# Reading an acidic, greasy groove: edits to a nanobody against a nucleotidyltransferase domain

How does one small surface satisfy two opposite chemistries? The target, a nucleotidyltransferase domain-containing protein, poses that problem. One side of its site is crowded with acid: Asp48, Asp50, Asp82 and Asp84. Beside it lies a greasy stretch built from Leu64, Leu65, Ile68 and Ile87, with Ser61 at its edge and Lys72 and Asp73 at its far end. A binder has to answer charge with charge and grease with grease, without mixing them up.

The binder is a nanobody, which meets the target through three loops, CDR1, CDR2 and CDR3. Every structure and binding effect described here is computed, not measured, so whether any design really binds is unknown. Residues are numbered sequentially along each chain.

Target sequence: MKALEEEGKEELIEISKRALEKIGERLGIDYAIIFGSAVRGAVTAESDVDFGVKFKEIGKSTDLLKKIAGIKDAVEEKLKRDVDIVIMNGASLGLCYEIFSEGEVVFISNEERFFEEKIKVVTLYLDFKYYLERHWEEKMEKVLYGE

Starting nanobody: QVQLVESGGGLVQAGDSLRLSCAASGRTYSIYGMAWFRQAPGKEREFVAAIILFADDTYYADSVRGRFTISKDNAKNTVNLRMNSLKSEDTAIYYCAATRDVRVPLSTDVGGYDYWGQGTQVTVSS

Computed backbone of the complex, before any changes:
Amino acid sequence: MKALEEEGKEELIEISKRALEKIGERLGIDYAIIFGSAVRGAVTAESDVDFGVKFKEIGKSTDLLKKIAGIKDAVEEKLKRDVDIVIMNGASLGLCYEIFSEGEVVFISNEERFFEEKIKVVTLYLDFKYYLERHWEEKMEKVLYGE
Amino acid sequence: QVQLVESGGGLVQAGDSLRLSCAASGRTYSIYGMAWFRQAPGKEREFVAAIILFADDTYYADSVRGRFTISKDNAKNTVNLRMNSLKSEDTAIYYCAATRDVRVPLSTDVGGYDYWGQGTQVTVSS
């Protein structure tokens, strides 16, 4: 059972979890999230598969490159697809929000730390959008009051 | 898919400085390194400088080392080439390139790059 449906979204997620389970702690991964068009809808040969990865620490560039290559090797071998690794350490607020909102978790080293960070990013992003919208509304109210 | 657009080329005199910019758009999180190449009339495209996008590691061709500086602005997804003490030998079309290859993000070979811009002309008169 399940083998014929392993090419769908659920299959990609489960394969990714298994691939990262063996290497996540060794490579210093805080958490990893699969996202991209393959997670948003039906999986096709043209669907992109991306992983947002937060590292516990960003070391020297050569060490970081080796970690990213190790992650790509492990997941691409099992998924039989090219994947892209997004370094979430230092990524924009908007990109992190997109990853948290649309993605599925495939590795977590500490659940409390993960959820605290997710809530922080989502709250900051939504507060930023709300602030911009109210700023526009306040400008319109000033115009409407005349003078 | 990543699109690269160069800007900042032009006509300058020997000894002048010029700053080129390369703007990346699309799936920019999928590239790990960017570089400048140049092609003078009748010559093959040659390496100028490269940079790792999430680090400060850089590499320069011997002919430009000490005169040119490659840098990045991650907020704008741009890579810049500051060219000082320009010589007539620097006259060329300058191309921006980007690679998805995390293992060799500072390649000096044209074959190491997956995406290319259209180029911007730099002309240095005597």
């Amino acid at each position: 059972m399940k083998a014929l449906e392993e090419e769908g979204k659920e299959e990609l997620i489960e394969i990714s979890k298994r691939a990262l389970e063996k290497i996540g702690e060794r490579l210093g991964i805080d958490y990893a999230i699969i996202f991209g068009s393959a997670v948003r809808g039906a999986v096709t040969a043209e669907s992109d598969v991306d992983f947002g990865v937060k590292f516990k620490e960003i070391g020297k560039s050569t060490d970081l490159l080796k970690k990213i290559a190790g992650i790509k090797d492990a997941v691409e071998e099992k998924l039989k697809r090219d994947v892209d690794i997004v370094i979430m350490n230092g990524a924009s607020l908007g990109l992190c929000y997109e990853i948290f909102s649309e993605g599925e978790v495939v590795f977590i080293s500490n659940e409390e730390r993960f959820f605290e960070e997710k809530i922080k990013v989502v709250t900051l992003y939504l507060d930023f959008k709300y602030y911009l919208e109210r700023h526009w509304e306040e400008k319109m109210e000033k115009v409407l009051y005349g003078e | 898919q990543v699109q690269l657009v160069e800007s900042g080329g032009g006509l300058v005199q020997a000894g002048d400085s010029l700053r080129l910019s390369c703007a990346a758009s699309g799936r920019t999180y999928s590239i790990y390194g960017m570089a400048w190449f140049r092609q003078a009339p009748g010559k093959e495209r040659e390496f100028v400088a490269a940079i790792i996008l999430f680090a400060d590691d850089t590499y320069y061709a011997d002919s430009v080392r000490g005169r040119f500086t490659i840098s990045k602005d991650n907020a704008k997804n741009t890579v810049n080439l500051r060219m000082n003490s320009l010589k007539s030998e620097d006259t060329a079309i300058y191309y921006c390139a980007a690679t998805r290859d995390v293992r060799v993000p500072l390649s000096t070979d044209v074959g190491g790059y997956d995406y290319w811009g259209q180029g911007t002309q730099v002309t240095v008169s005597s």

In the starting model, CDR1 faces the acids: Arg27 forms salt bridges with Asp48, Asp50 and Asp84, and Tyr29 hydrogen-bonds to Asp50. CDR2 sends Phe54 into the grease. CDR3 adds Arg100 against Asp84 and Arg103 against Asp73. Each mutant below is compared with the baseline, meaning the best design so far.

## R27M, F54Y, D57A

Q: The edits reach CDR1 and CDR2. Arg27 bridges three target aspartates, Phe54 packs against Leu64, Leu65, Ile68 and Ile87, and Asp57 hydrogen-bonds to Ser61. How should the R27M, F54Y, D57A mutant rank against the baseline in predicted binding?

A: Far below it, so the baseline stands. The model finds no dependable pose, leaving no new contacts to read. A likely contributor is lost polarity: Met27 has no charge to offer the aspartates, and Ala57 cannot replace the side-chain hydrogen bond. The three edits come together, so the blame cannot be divided.

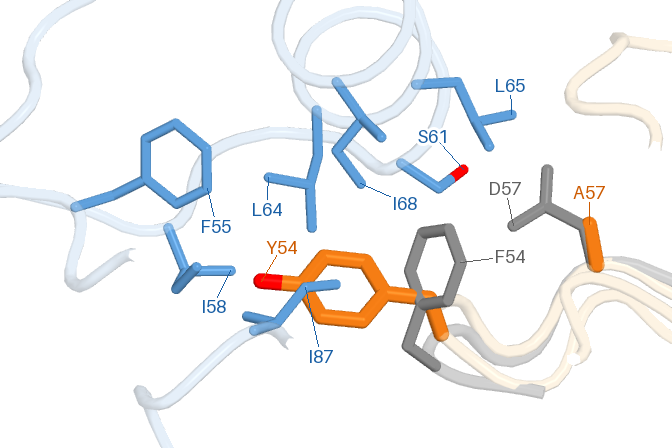
F54Y and D57A laid onto the earlier design's pose, with the old side chains in gray, the new ones in orange and target residues including Ser61, Leu64, Leu65 and Ile68 in blue. Each close-up shows one of several predicted models, with close polar atoms joined by dashes; the text counts only contacts that most of the models share.

## I52L, G112D

Q: Ile52 in CDR2 only grazes the target's Leu65, and Gly112 in CDR3 has no lasting contact. Does I52L with G112D make the nanobody bind better?

A: Yes, predicted binding goes up, and both edits are carried forward. Yet Leu52 now just grazes Ser61, and Asp112 still touches nothing steadily. The contacts don't explain the gain, and nothing shows which edit matters.

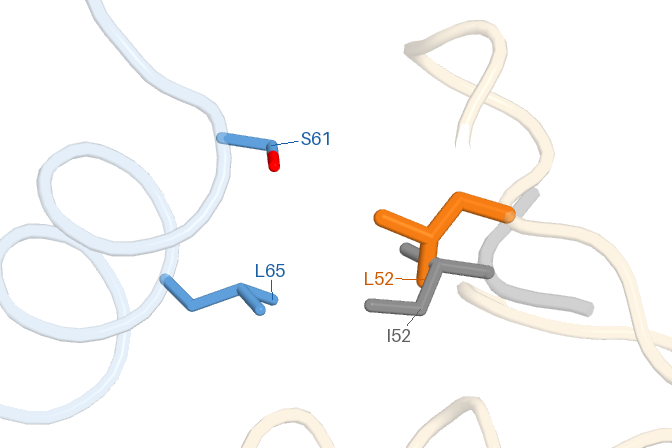
I52L, drawn with the target's Ser61 and Leu65.

## Y29K, S30I, P105W

Q: In the baseline, Tyr29 packs against the target's Phe35, Val86 and Leu95 while hydrogen-bonding to Asp50. Its neighbor Ser30 rests on Asp84, and Pro105 in CDR3 covers Leu65. Does the Y29K, S30I, P105W mutant outperform the baseline?

A: No, it is predicted to underperform by a wide margin, and the baseline is unchanged. No reliable pose emerges. Lys29 keeps a positive charge near Asp50 but lacks the aromatic ring that covers Phe35, Val86 and Leu95, which may be part of the trouble.

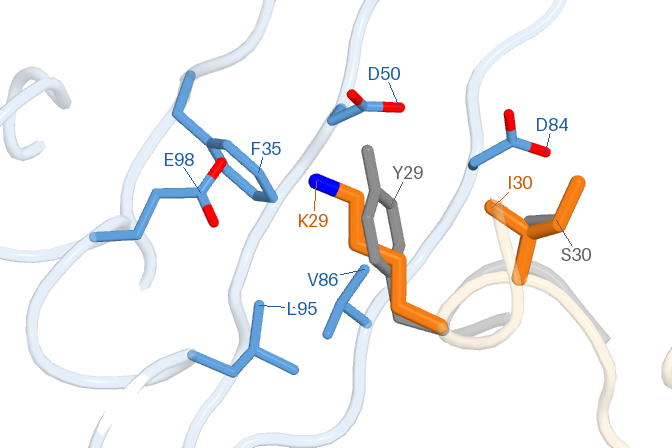
Y29K and S30I, drawn with target residues including Phe35, Asp50, Asp84, Val86 and Leu95.

## Y32V, R103S

Q: Tyr32 in CDR1 does two jobs: it packs on the target's Ile68, and its side chain hydrogen-bonds to the backbone of Ile85. Arg103 in CDR3 lies over Ala69 and pairs with Asp73. Would the Y32V, R103S mutant be preferred over the baseline?

A: No, the baseline is expected to bind much better, and it is kept. The modelled interface loses its definition. Valine is greasy but cannot make tyrosine's hydrogen bond, and serine has no charge for Asp73, so both losses plausibly contribute.

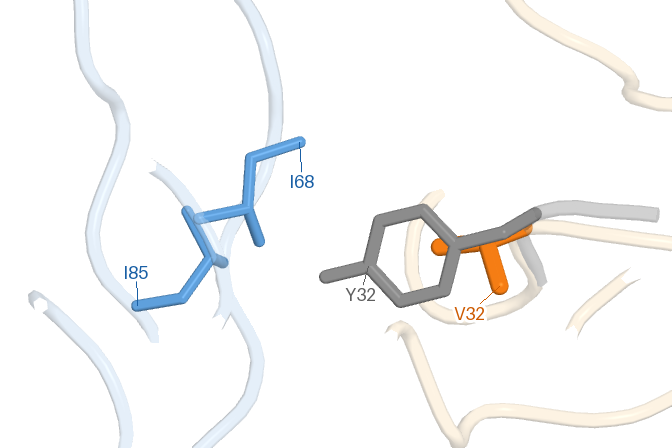
Y32V, drawn with the target's Ile68 and Ile85.

## R27K, Y32S

Q: This mutant keeps a positive charge at position 27, where Arg27 bridges Asp48, Asp50 and Asp84. It also trades away Tyr32, with its packing on Ile68 and its hydrogen bond to the Ile85 backbone. Before I put R27K and Y32S on the order sheet, tell me: do they hurt binding?

A: Yes, predicted binding suffers badly, and neither edit is kept. This time the pose survives, so the losses are visible. Lys27 still bridges Asp48 and Asp50 but no longer Asp84, while Ser32 has no steady contact. Phe54 gains packing on Ile68, and Val102 loses Leu65. Serine is probably too small to do tyrosine's work, though the lost Asp84 bridge may matter as well.

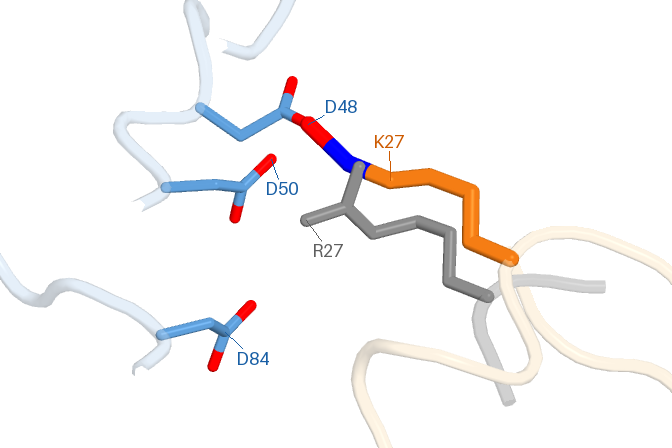
R27K, drawn with the target's Asp48, Asp50 and Asp84.

## R27Y, Y32V, F54W

Q: Now the edits span both chemistries. Arg27 holds the three aspartates, Tyr32 touches Ile68 and the Ile85 backbone, and Phe54 packs on Leu64, Leu65 and Ile87. How does the R27Y, Y32V, F54W mutant rank against the baseline?

A: Well below it in predicted binding, so the baseline remains. No trustworthy arrangement is left to inspect. Tyr27 brings a ring but no positive charge to an acidic patch, a likely handicap. Whether the larger Trp54 could fit by itself remains open.

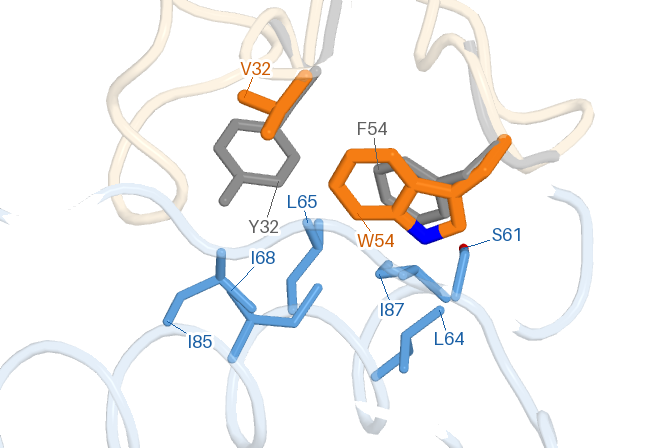
F54W and Y32V, drawn with target residues including Leu64, Leu65, Ile68, Ile85 and Ile87.

## L52Y, D57F

Q: Leu52 brushes Ser61 and little else. Asp57, also in CDR2, hydrogen-bonds to that same serine. Does L52Y with D57F make the nanobody bind better?

A: No, it is predicted to bind far worse, and the baseline holds. The model cannot place the mutant with any certainty. Phe57 has no polar group for Ser61, and two bulky rings arriving together may crowd the spot. The pair doesn't reveal which change does more damage.

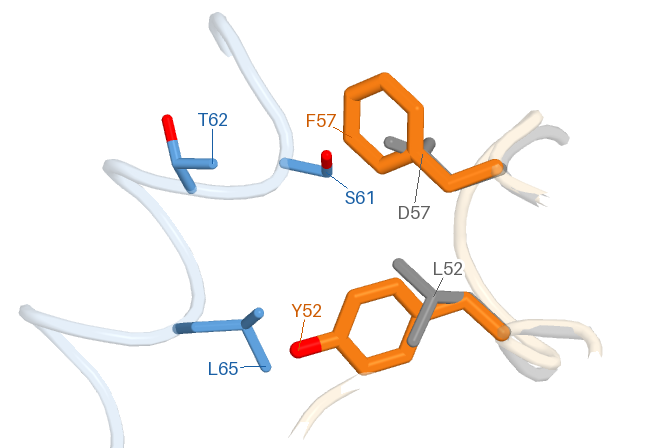
L52Y and D57F laid onto the earlier design's pose, with the target's Ser61, Thr62 and Leu65.

## Y29H, Y32E

Q: Both CDR1 tyrosines change at once. Tyr29 covers Phe35, Val86 and Leu95 and hydrogen-bonds to Asp50; Tyr32 packs on Ile68 and hydrogen-bonds to the Ile85 backbone. Does the Y29H, Y32E mutant outperform the baseline?

A: No, the prediction puts it far behind, and both tyrosines stay. The binding pose dissolves in the model. Glu32 would set a negative charge against greasy Ile68, a poor match that may help explain the drop. His29 cannot be judged separately.

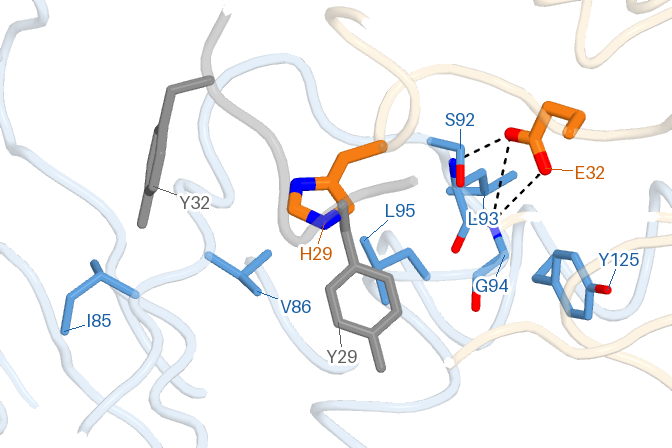
Y29H and Y32E, drawn with target residues including Ile85, Val86 and Leu95.

## D57E, V102P, P105Y

Q: Asp57 hydrogen-bonds to Ser61. In CDR3, Val102 packs on Leu65, Ile68 and Ala69, and Pro105 rests on Leu65. Would the D57E, V102P, P105Y mutant be preferred over the baseline?

A: Yes, it is predicted to bind far better, and all three edits enter the baseline. Glu57 keeps the hydrogen bond to Ser61. Pro102 trades Leu65 for Lys72 while holding Ile68 and Ala69, and Tyr105 covers Thr62 as well as Leu65. Elsewhere, Tyr32 adds Leu65 and Ile87, Ser30 hydrogen-bonds to Asp84, and Arg100 gives up its bridge to Asp82. Broader greasy contact is a reasonable explanation, but the credit belongs to the set.

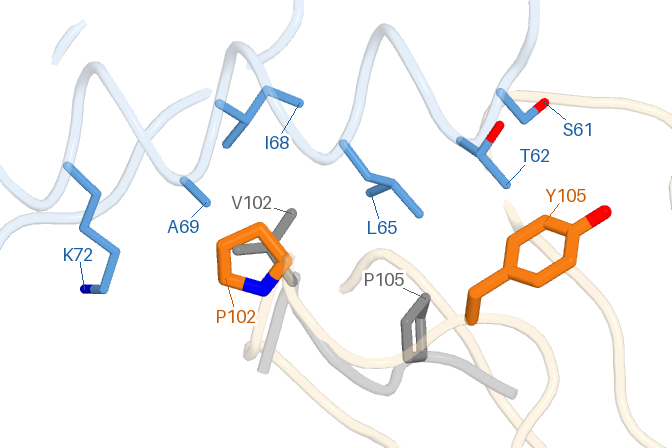
V102P and P105Y, drawn with target residues including Thr62, Leu65, Ile68, Ala69 and Lys72.

## S30R, I31L

Q: Ser30 sits against Asp84 and hydrogen-bonds to it. Next door, Ile31 makes no steady contact. Before I put S30R and I31L on the order sheet, tell me: do they hurt binding?

A: No, they are predicted to help, and both are carried forward. Arg30 still packs on Asp84 and now forms a salt bridge with it, a natural match of opposite charges. Leu31 remains without steady contact. Arg100 also resettles: it regains Asp82, hydrogen-bonds to the Val83 backbone and keeps its bridge to Asp84, though it now sits near the like-charged Lys72. The new charge pair probably helps, but the edits aren't separated.

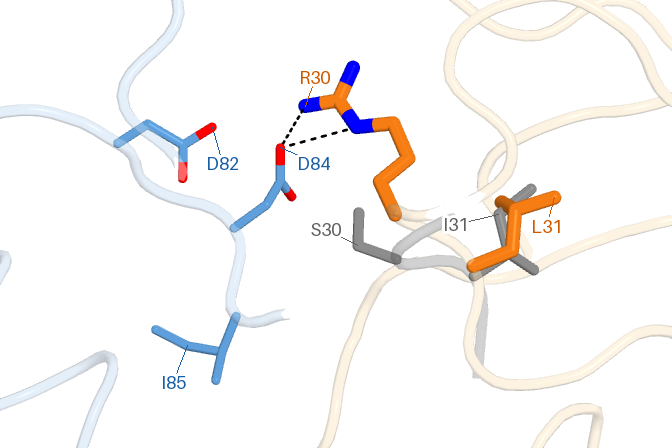
S30R and I31L, drawn with the target's Asp82, Asp84 and Ile85.

## R30Y, R100E

Q: Arg30 bridges Asp84. Arg100 bridges Asp82 and Asp84 and hydrogen-bonds to the Val83 backbone, with Lys72 close by. How should the R30Y, R100E mutant rank against the baseline?

A: Far below it, by prediction, so both arginines stay. No stable pose comes through. Glu100 might suit Lys72, but it would also face two aspartates of its own charge, and that repulsion is a likely problem.

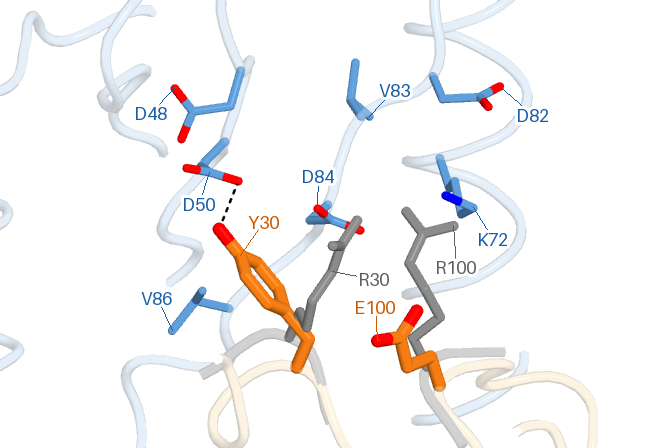
R30Y and R100E, drawn with target residues including Lys72, Asp82, Val83 and Asp84.

## Y29T, R30D, F54E

Q: Tyr29 now packs on Phe35, Asp50, Val86 and Leu95 and hydrogen-bonds to Asp50. Arg30 bridges Asp84, and Phe54 packs on Ser61, Leu64, Leu65 and Ile87. Does the Y29T, R30D, F54E mutant bind better?

A: No, predicted binding is much worse, and the baseline is untouched. The complex loses any well-defined pose. Asp30 would meet Asp84 with matching negative charge, while Glu54 would carry charge into grease; either could hurt.

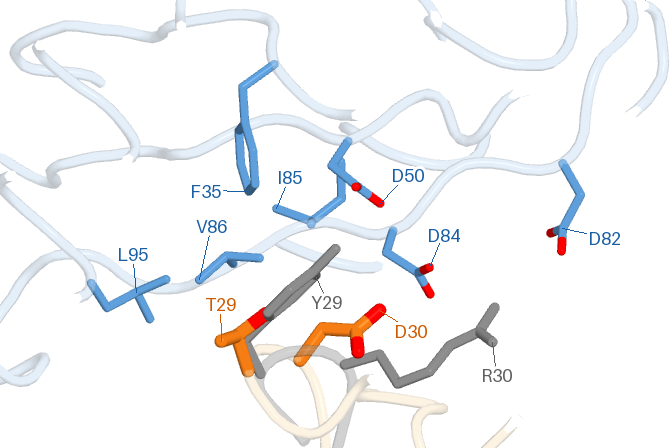
Y29T and R30D laid onto the earlier design's pose, with target residues including Phe35, Asp50, Asp84, Val86 and Leu95.

## Y29N, Y32A

Q: The CDR1 tyrosines change together again. Tyr29 has the contacts just described, and Tyr32 packs on Leu65, Ile68 and Ile87 while hydrogen-bonding to the Ile85 backbone. Does the Y29N, Y32A mutant outperform the baseline?

A: No, it is predicted to fall far short, and nothing is carried forward. The model offers no firm pose. Asparagine and alanine are both smaller and lack a ring, so much greasy cover probably disappears.

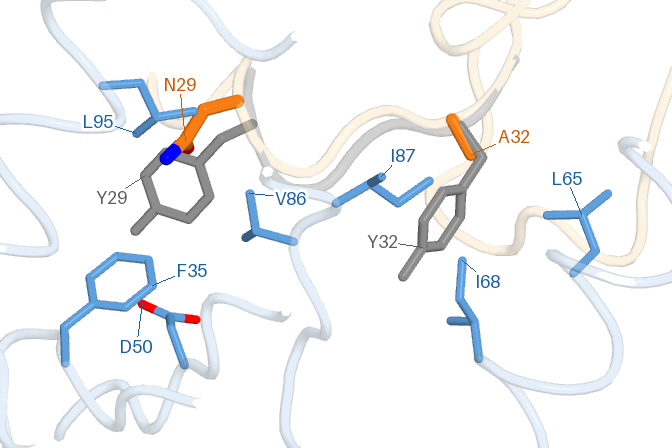
Y29N and Y32A laid onto the earlier design's pose, with target residues including Phe35, Asp50, Leu65, Ile68 and Val86.

## R100Y, P102W

Q: Two CDR3 residues change. Arg100 bridges Asp82 and Asp84 and hydrogen-bonds to the Val83 backbone; Pro102 packs on Ile68, Ala69 and Lys72. Would the R100Y, P102W mutant be preferred?

A: No, the baseline is predicted to bind far better and keeps its place. The mutant's pose is unresolved. Tyr100 lacks the charge to pair with the aspartates, and Trp102 is much bulkier than proline, so either edit may contribute.

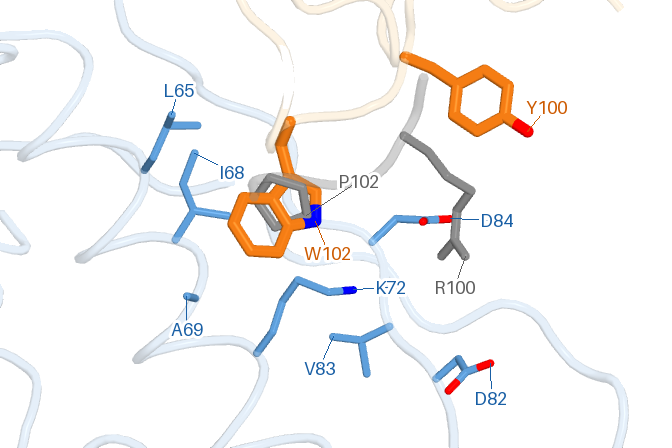
P102W and R100Y, drawn with target residues including Ile68, Ala69, Lys72, Asp82 and Asp84.

## Y32V, R100K, Y105P

Q: Tyr32 packs on Leu65, Ile68 and Ile87 and hydrogen-bonds to the Ile85 backbone. Arg100 holds Asp82, Asp84 and the Val83 backbone, and Tyr105 packs on Thr62 and Leu65. Before I put Y32V, R100K and Y105P on the order sheet, tell me: do they hurt binding?

A: Yes, the predicted loss is large, and the baseline stays. No convincing pose remains. Lys100 preserves the charge, so the missing tyrosine rings at 32 and 105 are plausible culprits, though the mutant cannot separate them from R100K.

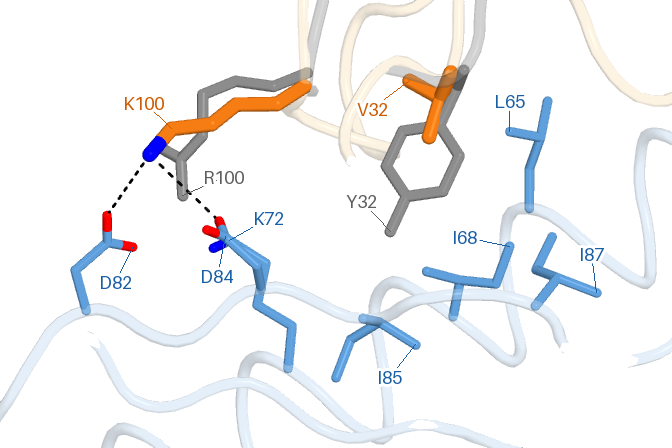
R100K and Y32V, drawn with target residues including Ile68, Asp82, Asp84, Ile85 and Ile87.

## The design that stands at the end

The best design overall is the S30R, I31L mutant, which also carries I52L, G112D, D57E, V102P and P105Y. It is predicted to bind far better than the starting nanobody.

Final nanobody: QVQLVESGGGLVQAGDSLRLSCAASGRTYRLYGMAWFRQAPGKEREFVAAILLFADETYYADSVRGRFTISKDNAKNTVNLRMNSLKSEDTAIYYCAATRDPRVYLSTDVGDYDYWGQGTQVTVSS

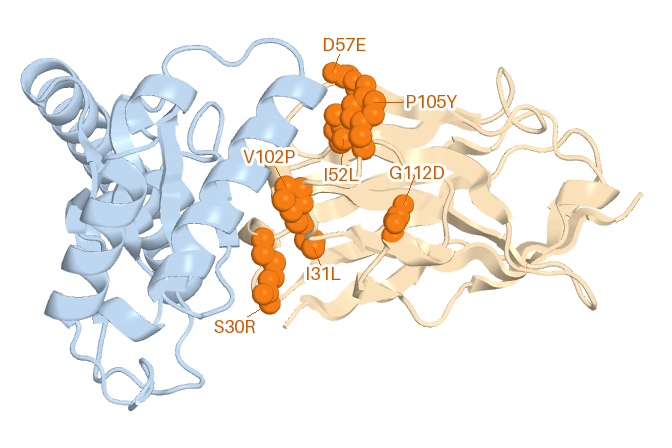
The whole final complex, with the target in pale blue, the binder in pale orange and the side chains that differ from the start shown as orange spheres.

## What this target wants from a binder

The predictions favor positive charge facing the acids. Arg27, Arg30 and Arg100 share Asp48, Asp50, Asp82 and Asp84, while Arg103 pairs with Asp73. Lysine at 27 or 100 appears only in losing mutants, always beside a change at Tyr32, so arginine is the safer choice rather than a proven necessity. Acidic residues at 30 and 100 also appear only in losing company.

They also favor tyrosine at 29 and 32, where a ring covers grease and a polar group hydrogen-bonds. Every replacement tried at either position sits in a much weaker mutant, though never alone. Phe54 suits the leucine-rich patch; tyrosine, tryptophan and glutamate there all arrive in losing combinations.

Position 57 seems to want an acid that can hydrogen-bond to Ser61: glutamate keeps that bond in a winning set, while alanine and phenylalanine appear in losing ones. Proline at 102 and tyrosine at 105 work as part of that same set. Tryptophan at either position turns up only in failures, so more bulk is not automatically better. The benefit of Leu52 and Asp112 remains unexplained.

Above all, avoid negative charge near the aspartates, charge buried in the grease, and small side chains where the tyrosines sit.